# Side-chain requirements at an antibody interface with an antibiotic biosynthesis monooxygenase

The starting design was an antibody Fv set against a helical stretch and neighbouring loops of its target, an antibiotic biosynthesis monooxygenase from an Alphaproteobacteria bacterium. All structures and binding outcomes described here came from computation, and none from experiment.

Target sequence: MRSAVSCCLPVSNHELIRRTSMPKTALCVEIPVHPEHRDSFEAELKDHAAKTLSGEAGCLQFDAHCSPEDPNLFFIYEVYADHDAITAHRANPQLARYREATADMVIERRVKEWSVL

Starting design: VH: DVQLQESGPSLVKPSQTLSLTCSVTGDSSKILRFSWIRKFPGNRLEYMGFVLTSGYKNYNPSLKSRISITRDTSKNQYYLDLNSVTTEDTATYYCANTPFSYWGQGTLVTVSA VL: DIVLTQSPATLSVTPGNSVSLSCRASQSVDFELHWYQQKSHESPRLLIKYALFRDSGIPSRFSGSGSGTDFTLSINSVETEDFGMYFCQQAKNELPTFGGGTKLEIK

Folding the sequences together gives this model.
């Protein structure tokens, strides 16, 4: 209903709410792995996903997928409350442990950042 | 723990092949990557390449026409062959395993006529 | 190639003082940056992994910070055993590259 705008003074409350309610950030991650390590990588990825979700209040979603067409390709969809939540994720020792354990299992990690609408 | 030891010639003539061996001892069962790294005079480090336990390999593009890294699982050794060396290949050569917590002592190889 | 530029090239310090060493990447390496120490006549030793985390056995006077393109290694209250070369290394790609190094020497 647009008639409520006629009763509104400055949009300062909307601006304040908009400032404190920053858009969520999504990370879309593709990880091709070396074939001989795919089972070990899947196990490490599942463990990492569970620990990230349980250990980081700012991680809202962490969904791991494998490709039905390429058994050595993984896709991860991660959602964070804001960029501060991503900074907290990077500072989590669990992430460093996961990266160290999987460093030689992966060919690369392709990460793209998106804003959640 | 894991220990690494480089061995091979300390002097190689230009145009020859530099061949080094890395002997791996201790519990290496969790090590997947076997790397060669060199340090030039003046302290510049260059990552040369690696071989994985699977046989997968990848080499520094600047060296890919001249380098071969291979592994002999039965001897717990892996090797560097660098062809057609010049004096610019004079360096201390290190073998290393991933994570880069295990490094050999290094071996100085001088290339001169 | 991702180029890592370390500064300063040489840093003279009196033991007990604190220092910061800089590593700048030519493009973002996110948090895939590691720091190594190499003392005279020794092999490189991993100090800090993934920009922030001390490797096992590394004294707490060493700390790392930064992400993306700008990284810092801090040494609080430098000890005489800390003198030597310090290198950063990026591992964003399968083939790492190293910075040119910073020499930490006694003032």
């Amino acid at each position: 209903m647009r008639s409520a705008v006629s009763c509104c003074l400055p949009v300062s409350n909307h601006e304040l709410i908009r400032r404190t309610s920053m858009p969520k950030t999504a990370l879309c991650v593709e990880i091709p792995v070396h074939p001989e390590h795919r089972d070990s990588f899947e196990a490490e990825l599942k463990d990492h996903a569970a620990k990230t979700l349980s250990g980081e209040a700012g991680c809202l979603q962490f969904d791991a997928h494998c490709s039905p067409e390429d058994p050595n390709l993984f896709f991860i969809y991660e959602v964070y409350a804001d960029h501060d939540a991503i900074t907290a994720h990077r500072a989590n020792p669990q992430l460093a442990r996961y990266r160290e354990a999987t460093a030689d299992m992966v060919i690369e990690r392709r990460v793209k950042e998106w804003s959640v609408l | 723990d894991v220990q690494l030891q480089e061995s091979g010639p300390s002097l190689v003539k230009p145009s020859q092949t530099l061949s080094l061996t890395c002997s791996v001892t201790g519990d290496s069962s969790k090590i997947l990557r076997f790397s060669w790294i060199r340090k030039f005079p003046g302290n510049r480090l260059e990552y040369m390449g690696f071989v994985l336990t699977s046989g997968y390999k990848n080499y520094n593009p600047s060296l890919k026409s001249r380098i071969s890294i291979t592994r002999d699982t039965s001897k717990n050794q892996y090797y560097l062959d660098l062809n057609s060396v010049t004096t610019e290949d004079t360096a201390t050569y290190y073998c290393a395993n991933t994570p880069f917590s295990y490094w050999g002592q290094g071996t100085l190889v001088t290339v001169s006529a | 190639d991702i180029v890592l530029t370390q500064s300063p090239a040489t840093l003279s310090v009196t033991p007990g003082n604190s220092v910061s060493l800089s590593c700048r990447a030519s493009q973002s390496v996110d948090f895939e940056l590691h720091w190594y120490q190499q003392k005279s006549h020794e092999s490189p030793r991993l100090l800090i992994k993934y920009a922030l985390f001390r490797d096992s056995g590394i004294p707490s006077r060493f700390s790392g910070s930064g992400s993306g393109t700008d990284f810092t290694l801090s040494i609080n209250s430098v000890e005489t055993e800390d003198f030597g070369m310090y290198f950063c290394q990026q591992a964003k790609n399968e083939l790492p590259t190293f910075g040119g190094g910073t020499k930490l020497e006694i003032k």

Residues are numbered sequentially along each chain; antibody residues are marked VH or VL, and all others belong to the target. VL lay along the region from Arg90 to Glu100, forming salt bridges with Arg90, Arg99 and Glu100. VH met Asp104 and the loop carrying His34, Glu36 and His37.

## The helical face around Glu100 and Asp104

VH Arg33Ile was predicted to underperform the parent sequence by a wide margin. The arginine had rested against Asp104 and formed a salt bridge with it, whereas the variant could not be placed reliably on the target. A short, uncharged side chain presumably left this carboxylate without a suitable partner.

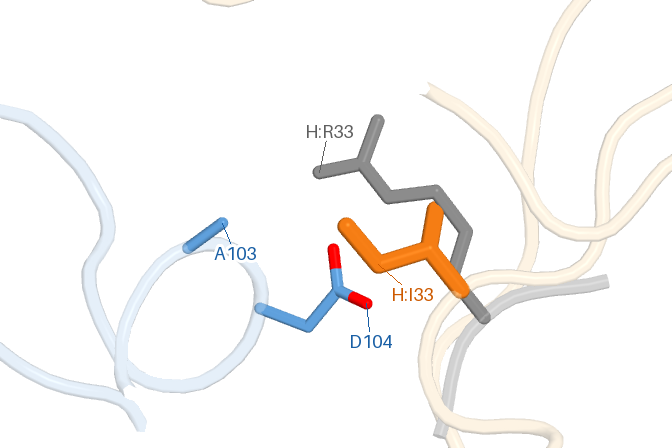
VH Arg33Ile, laid onto the parent's pose near Ala103 and Asp104, with the old side chain gray, the new one orange and target residues blue. Each close-up shows one of several predicted models, with close polar atoms joined by dashes; the text counts only contacts that most of the models share.

Scored against the target, VL Tyr50Ala gave a large loss in predicted affinity. The tyrosine had covered Ala96, Arg99 and Glu100 and hydrogen-bonded to the backbone of the latter two. With alanine, no dependable binding arrangement emerged, perhaps because a methyl group offered too little surface to the helix.

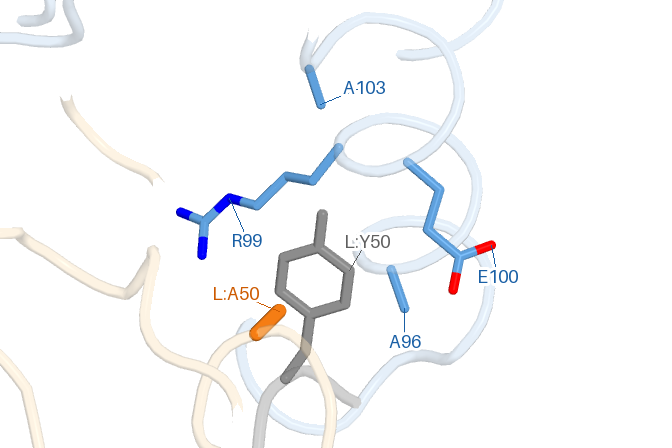
VL Tyr50Ala beside target Ala96, Arg99, Glu100 and Ala103.

With VH Pro99Ala, modelled binding improved. Neither residue touched the target consistently, but neighbouring VH Thr98 gained a hydrogen bond to Asp104. Removing the proline ring may have let CDR-H3 settle more favourably. This variant became the parent sequence.

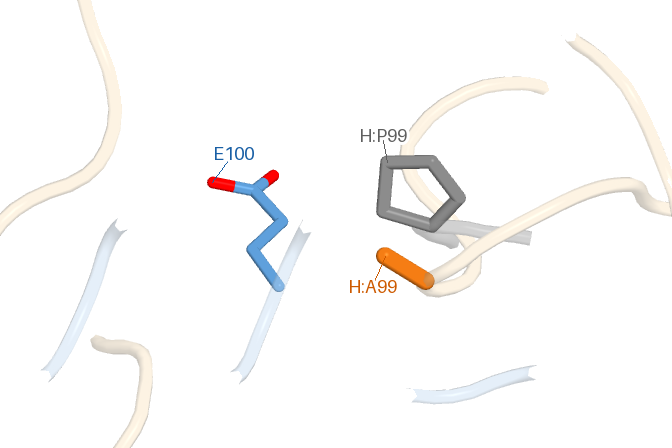
VH Pro99Ala, shown with target Glu100.

## The Ala91 patch and the histidine loop

For VL Phe53Tyr, the computed result was a loss relative to the parent sequence. Phenylalanine had lain against Ala91, Asn92, Pro93 and Ala96. Tyrosine hydrogen-bonded to the Ala91 backbone but kept close packing only with Pro93 and Ala96, suggesting that the longer side chain fitted less well.

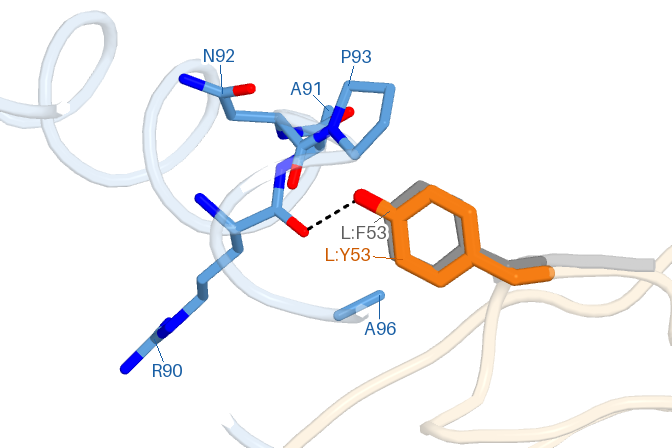
VL Phe53Tyr beside target Arg90, Ala91, Asn92, Pro93 and Ala96.

In the VL Glu94Ser variant, predicted recognition of the target was far poorer. The glutamate had hydrogen-bonded to His34, and without it the complex could not be modelled with confidence. Serine can also form hydrogen bonds, but probably lacked the necessary reach or charge.

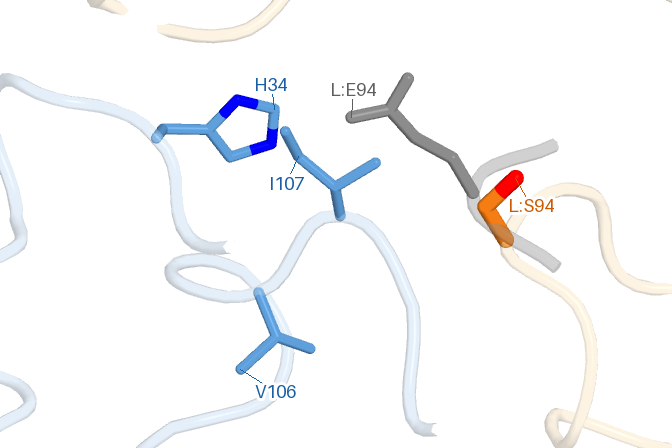
VL Glu94Ser near target His34, Val106 and Ile107.

VH Leu32Tyr was computed to be detrimental. Leucine had fitted against both His37 and Asp104, whereas tyrosine retained only His37. The rigid ring seemed less suited to this space than a compact, branched side chain.

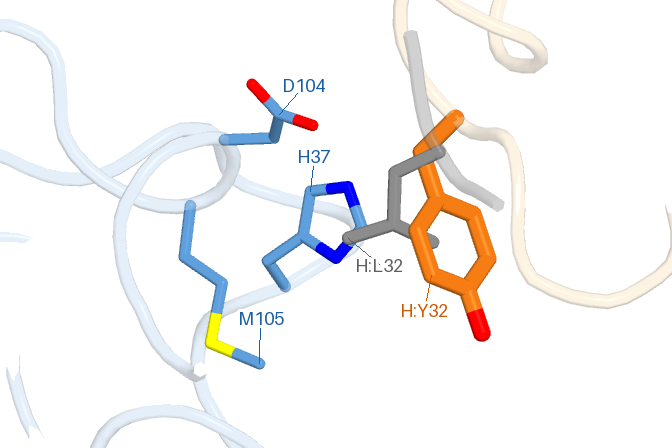
VH Leu32Tyr near target His37, Asp104 and Met105.

VL Phe53His outperformed the parent sequence in the predictions. Histidine gave up the phenylalanine's contacts with Asn92 and Pro93, kept Ala91 and Ala96, and hydrogen-bonded to the Arg90 backbone. VL Leu52 also came to rest against Arg90, although VL Glu32 lost a salt bridge with Arg109. Since tyrosine had also formed a backbone hydrogen bond, the advantage probably lay in supplying one from a smaller ring. The mutation was carried forward alongside VH Pro99Ala.

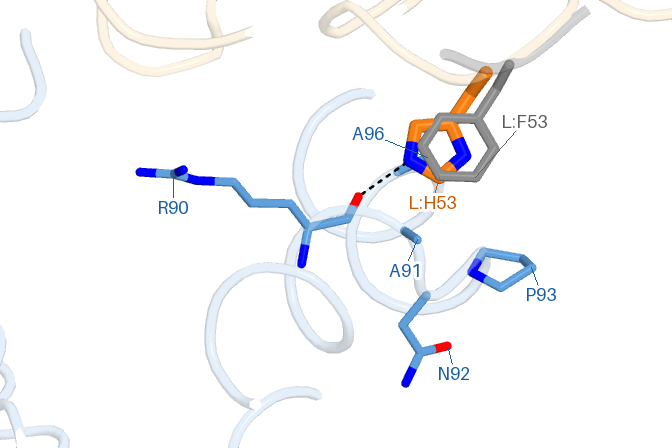
VL Phe53His beside target Arg90, Ala91, Asn92, Pro93 and Ala96.

VH Tyr56Gln brought a loss in computed affinity. Packing against His34 gave way to a hydrogen bond with it; elsewhere, VL Glu94 lost contact with Ile107 and VL Glu32 regained its bridge to Arg109. A flexible amide was apparently a poor substitute for a flat ring against the imidazole.

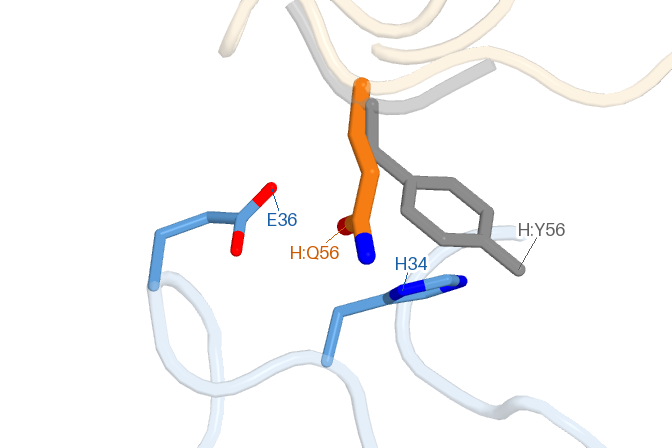
VH Tyr56Gln near target His34 and Glu36.

With VL Leu52Ile, predicted binding held roughly steady. Leucine had touched Arg90 and Ala91, while isoleucine touched only Ala91. The hydrogen bond from VL Ser67 to Arg90 and the contact of VL Glu94 with Ile107 also disappeared, so the contacts did not explain the tolerance. The parent sequence was retained.

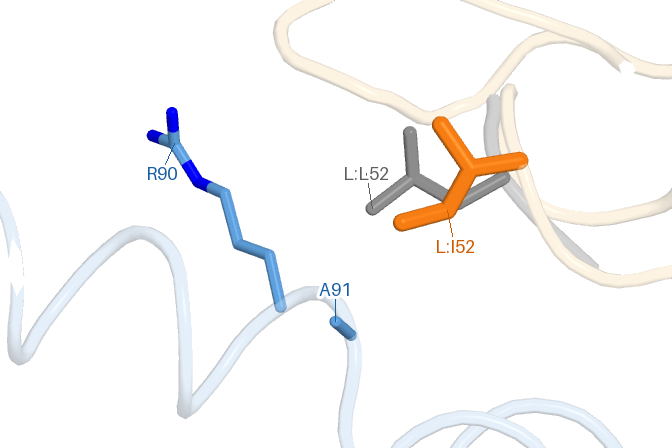
VL Leu52Ile beside target Arg90 and Ala91.

## The surroundings of Asp104 and His34

Modelled binding of VH Thr98Asp showed a loss relative to the parent sequence. In that parent, threonine only grazed Asp104, and aspartate placed a second negative charge close to it. Repulsion probably outweighed the return of the salt bridge between VL Glu32 and Arg109.

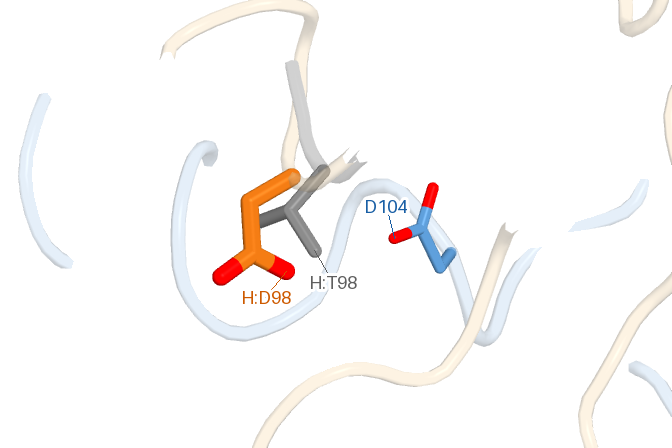
VH Thr98Asp near target Asp104.

Predicted recognition was poorer in the VH Leu32Trp variant. Tryptophan preserved the leucine's contacts with His37 and Asp104, but VL Lys92 lost a hydrogen bond to the Arg109 backbone. Together with the tyrosine result, this suggested that bulky rings were unwelcome here even when local contacts survived.

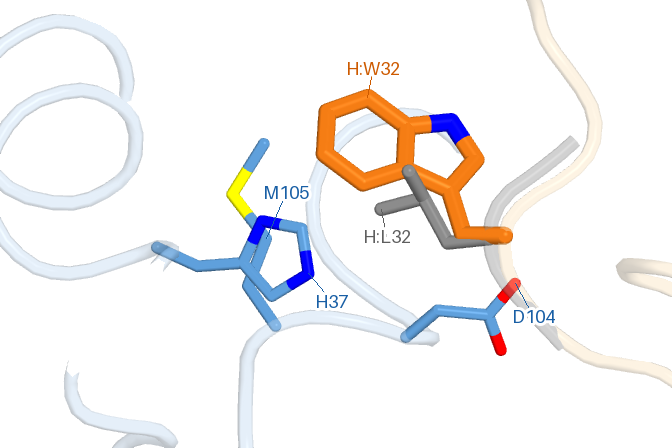
VH Leu32Trp near target His37, Asp104 and Met105.

VH Thr98Lys was computed to be of little consequence and was not adopted. Like threonine, lysine merely brushed Asp104, and the bond from VL Lys92 to the Arg109 backbone was lost. No salt bridge formed with Asp104, which may explain why the complementary charge brought no benefit.

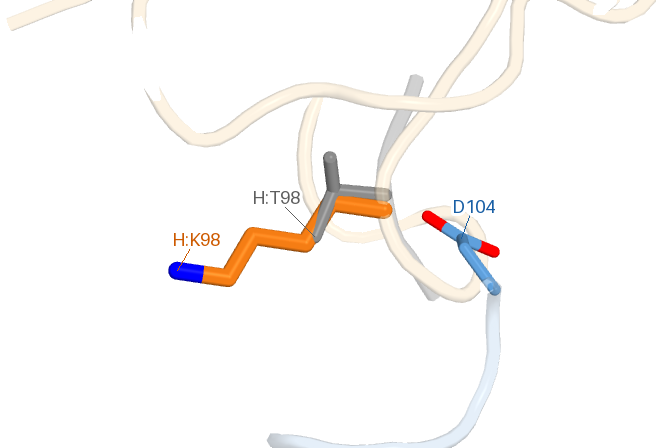
VH Thr98Lys near target Asp104.

VH Tyr56Phe was predicted to perform much like the parent sequence, which was kept. Both rings lay against His34. Taken with the glutamine variant, this implied that the aromatic surface mattered and the hydroxyl was dispensable.

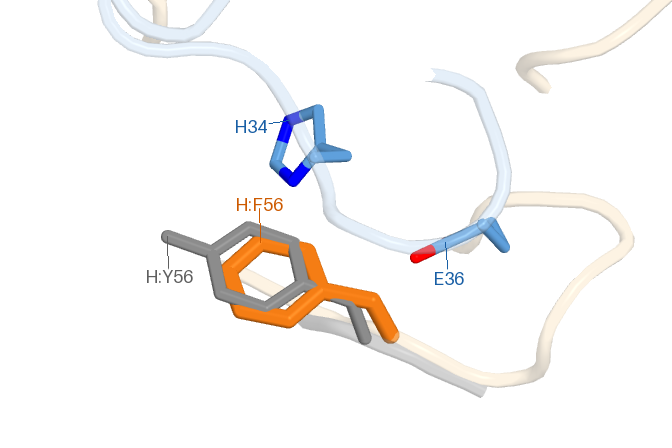
VH Tyr56Phe near target His34 and Glu36.

## The VL contacts around Arg99

VL Tyr50Thr produced essentially no change in predicted affinity and was not carried forward. Threonine stayed against Arg99 but lost the tyrosine's hydrogen bond to its backbone and the contact with Glu100, against which VL Lys49 also ceased to pack. Meanwhile, VH Asn97 hydrogen-bonded to Asp104, VH Phe100 met Glu100, and VL Glu32 paired with Arg109. These gains may have compensated. A ring was therefore not indispensable, although alanine had been tested in an earlier parent sequence, which limited the comparison.

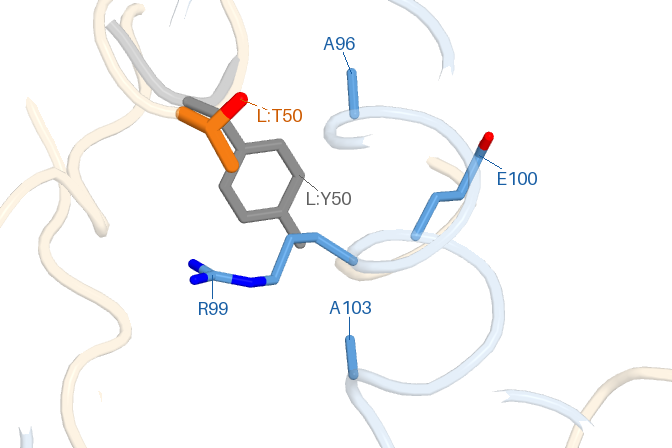
VL Tyr50Thr beside target Ala96, Arg99, Glu100 and Ala103.

With VL Phe31Ile, modelled binding improved. Isoleucine kept the phenylalanine's contacts with Arg90, Leu95 and Arg99. Beside it, VL Asp30 gained a salt bridge with Arg99 and a contact with Val111, and VL Glu32 bridged to Arg109, although VL Lys92 lost its bond to the Arg109 backbone. The smaller hydrophobe may have allowed its acidic neighbours closer to the arginines. This mutation was retained.

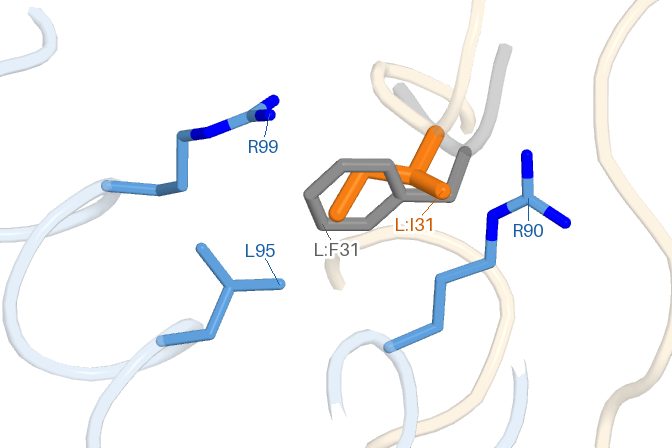
VL Phe31Ile beside target Arg90, Leu95 and Arg99.

## The interface as a whole

The best design combined VH Pro99Ala, VL Phe53His and VL Phe31Ile. Its interface was modelled with confidence, and its predicted binding was far better than that of the starting design.

Final design: VH: DVQLQESGPSLVKPSQTLSLTCSVTGDSSKILRFSWIRKFPGNRLEYMGFVLTSGYKNYNPSLKSRISITRDTSKNQYYLDLNSVTTEDTATYYCANTAFSYWGQGTLVTVSA VL: DIVLTQSPATLSVTPGNSVSLSCRASQSVDIELHWYQQKSHESPRLLIKYALHRDSGIPSRFSGSGSGTDFTLSINSVETEDFGMYFCQQAKNELPTFGGGTKLEIK

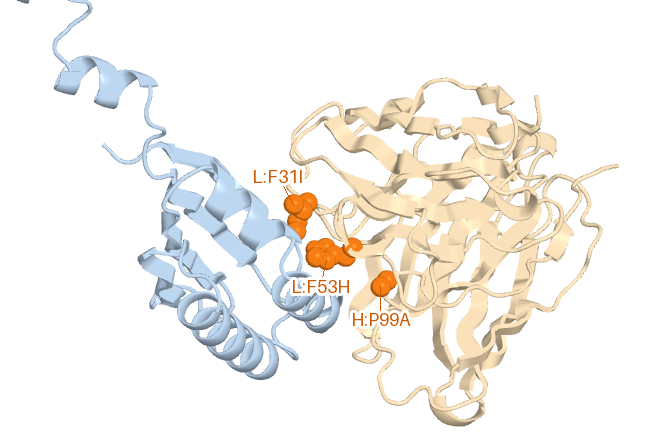
The final complex, with the target pale blue, the binder pale orange and side chains that differ from the start as orange spheres.

The predictions favoured an interface anchored by arginine at VH 33 for Asp104 and glutamate at VL 94 for His34, with tyrosine or threonine at VL 50 against Arg99. Around these, they preferred an aromatic ring at VH 56, leucine at VH 32, a small polar ring at VL 53, and alanine over proline at VH 99. At VL 31 they favoured a compact hydrophobe, flanked by acidic residues facing the target's arginines.

The predictions argued against isoleucine at VH 33, serine at VL 94 and alanine at VL 50 above all. They also disfavoured bulky rings at VH 32, tyrosine at VL 53, glutamine at VH 56, and a negative charge at VH 98 beside Asp104.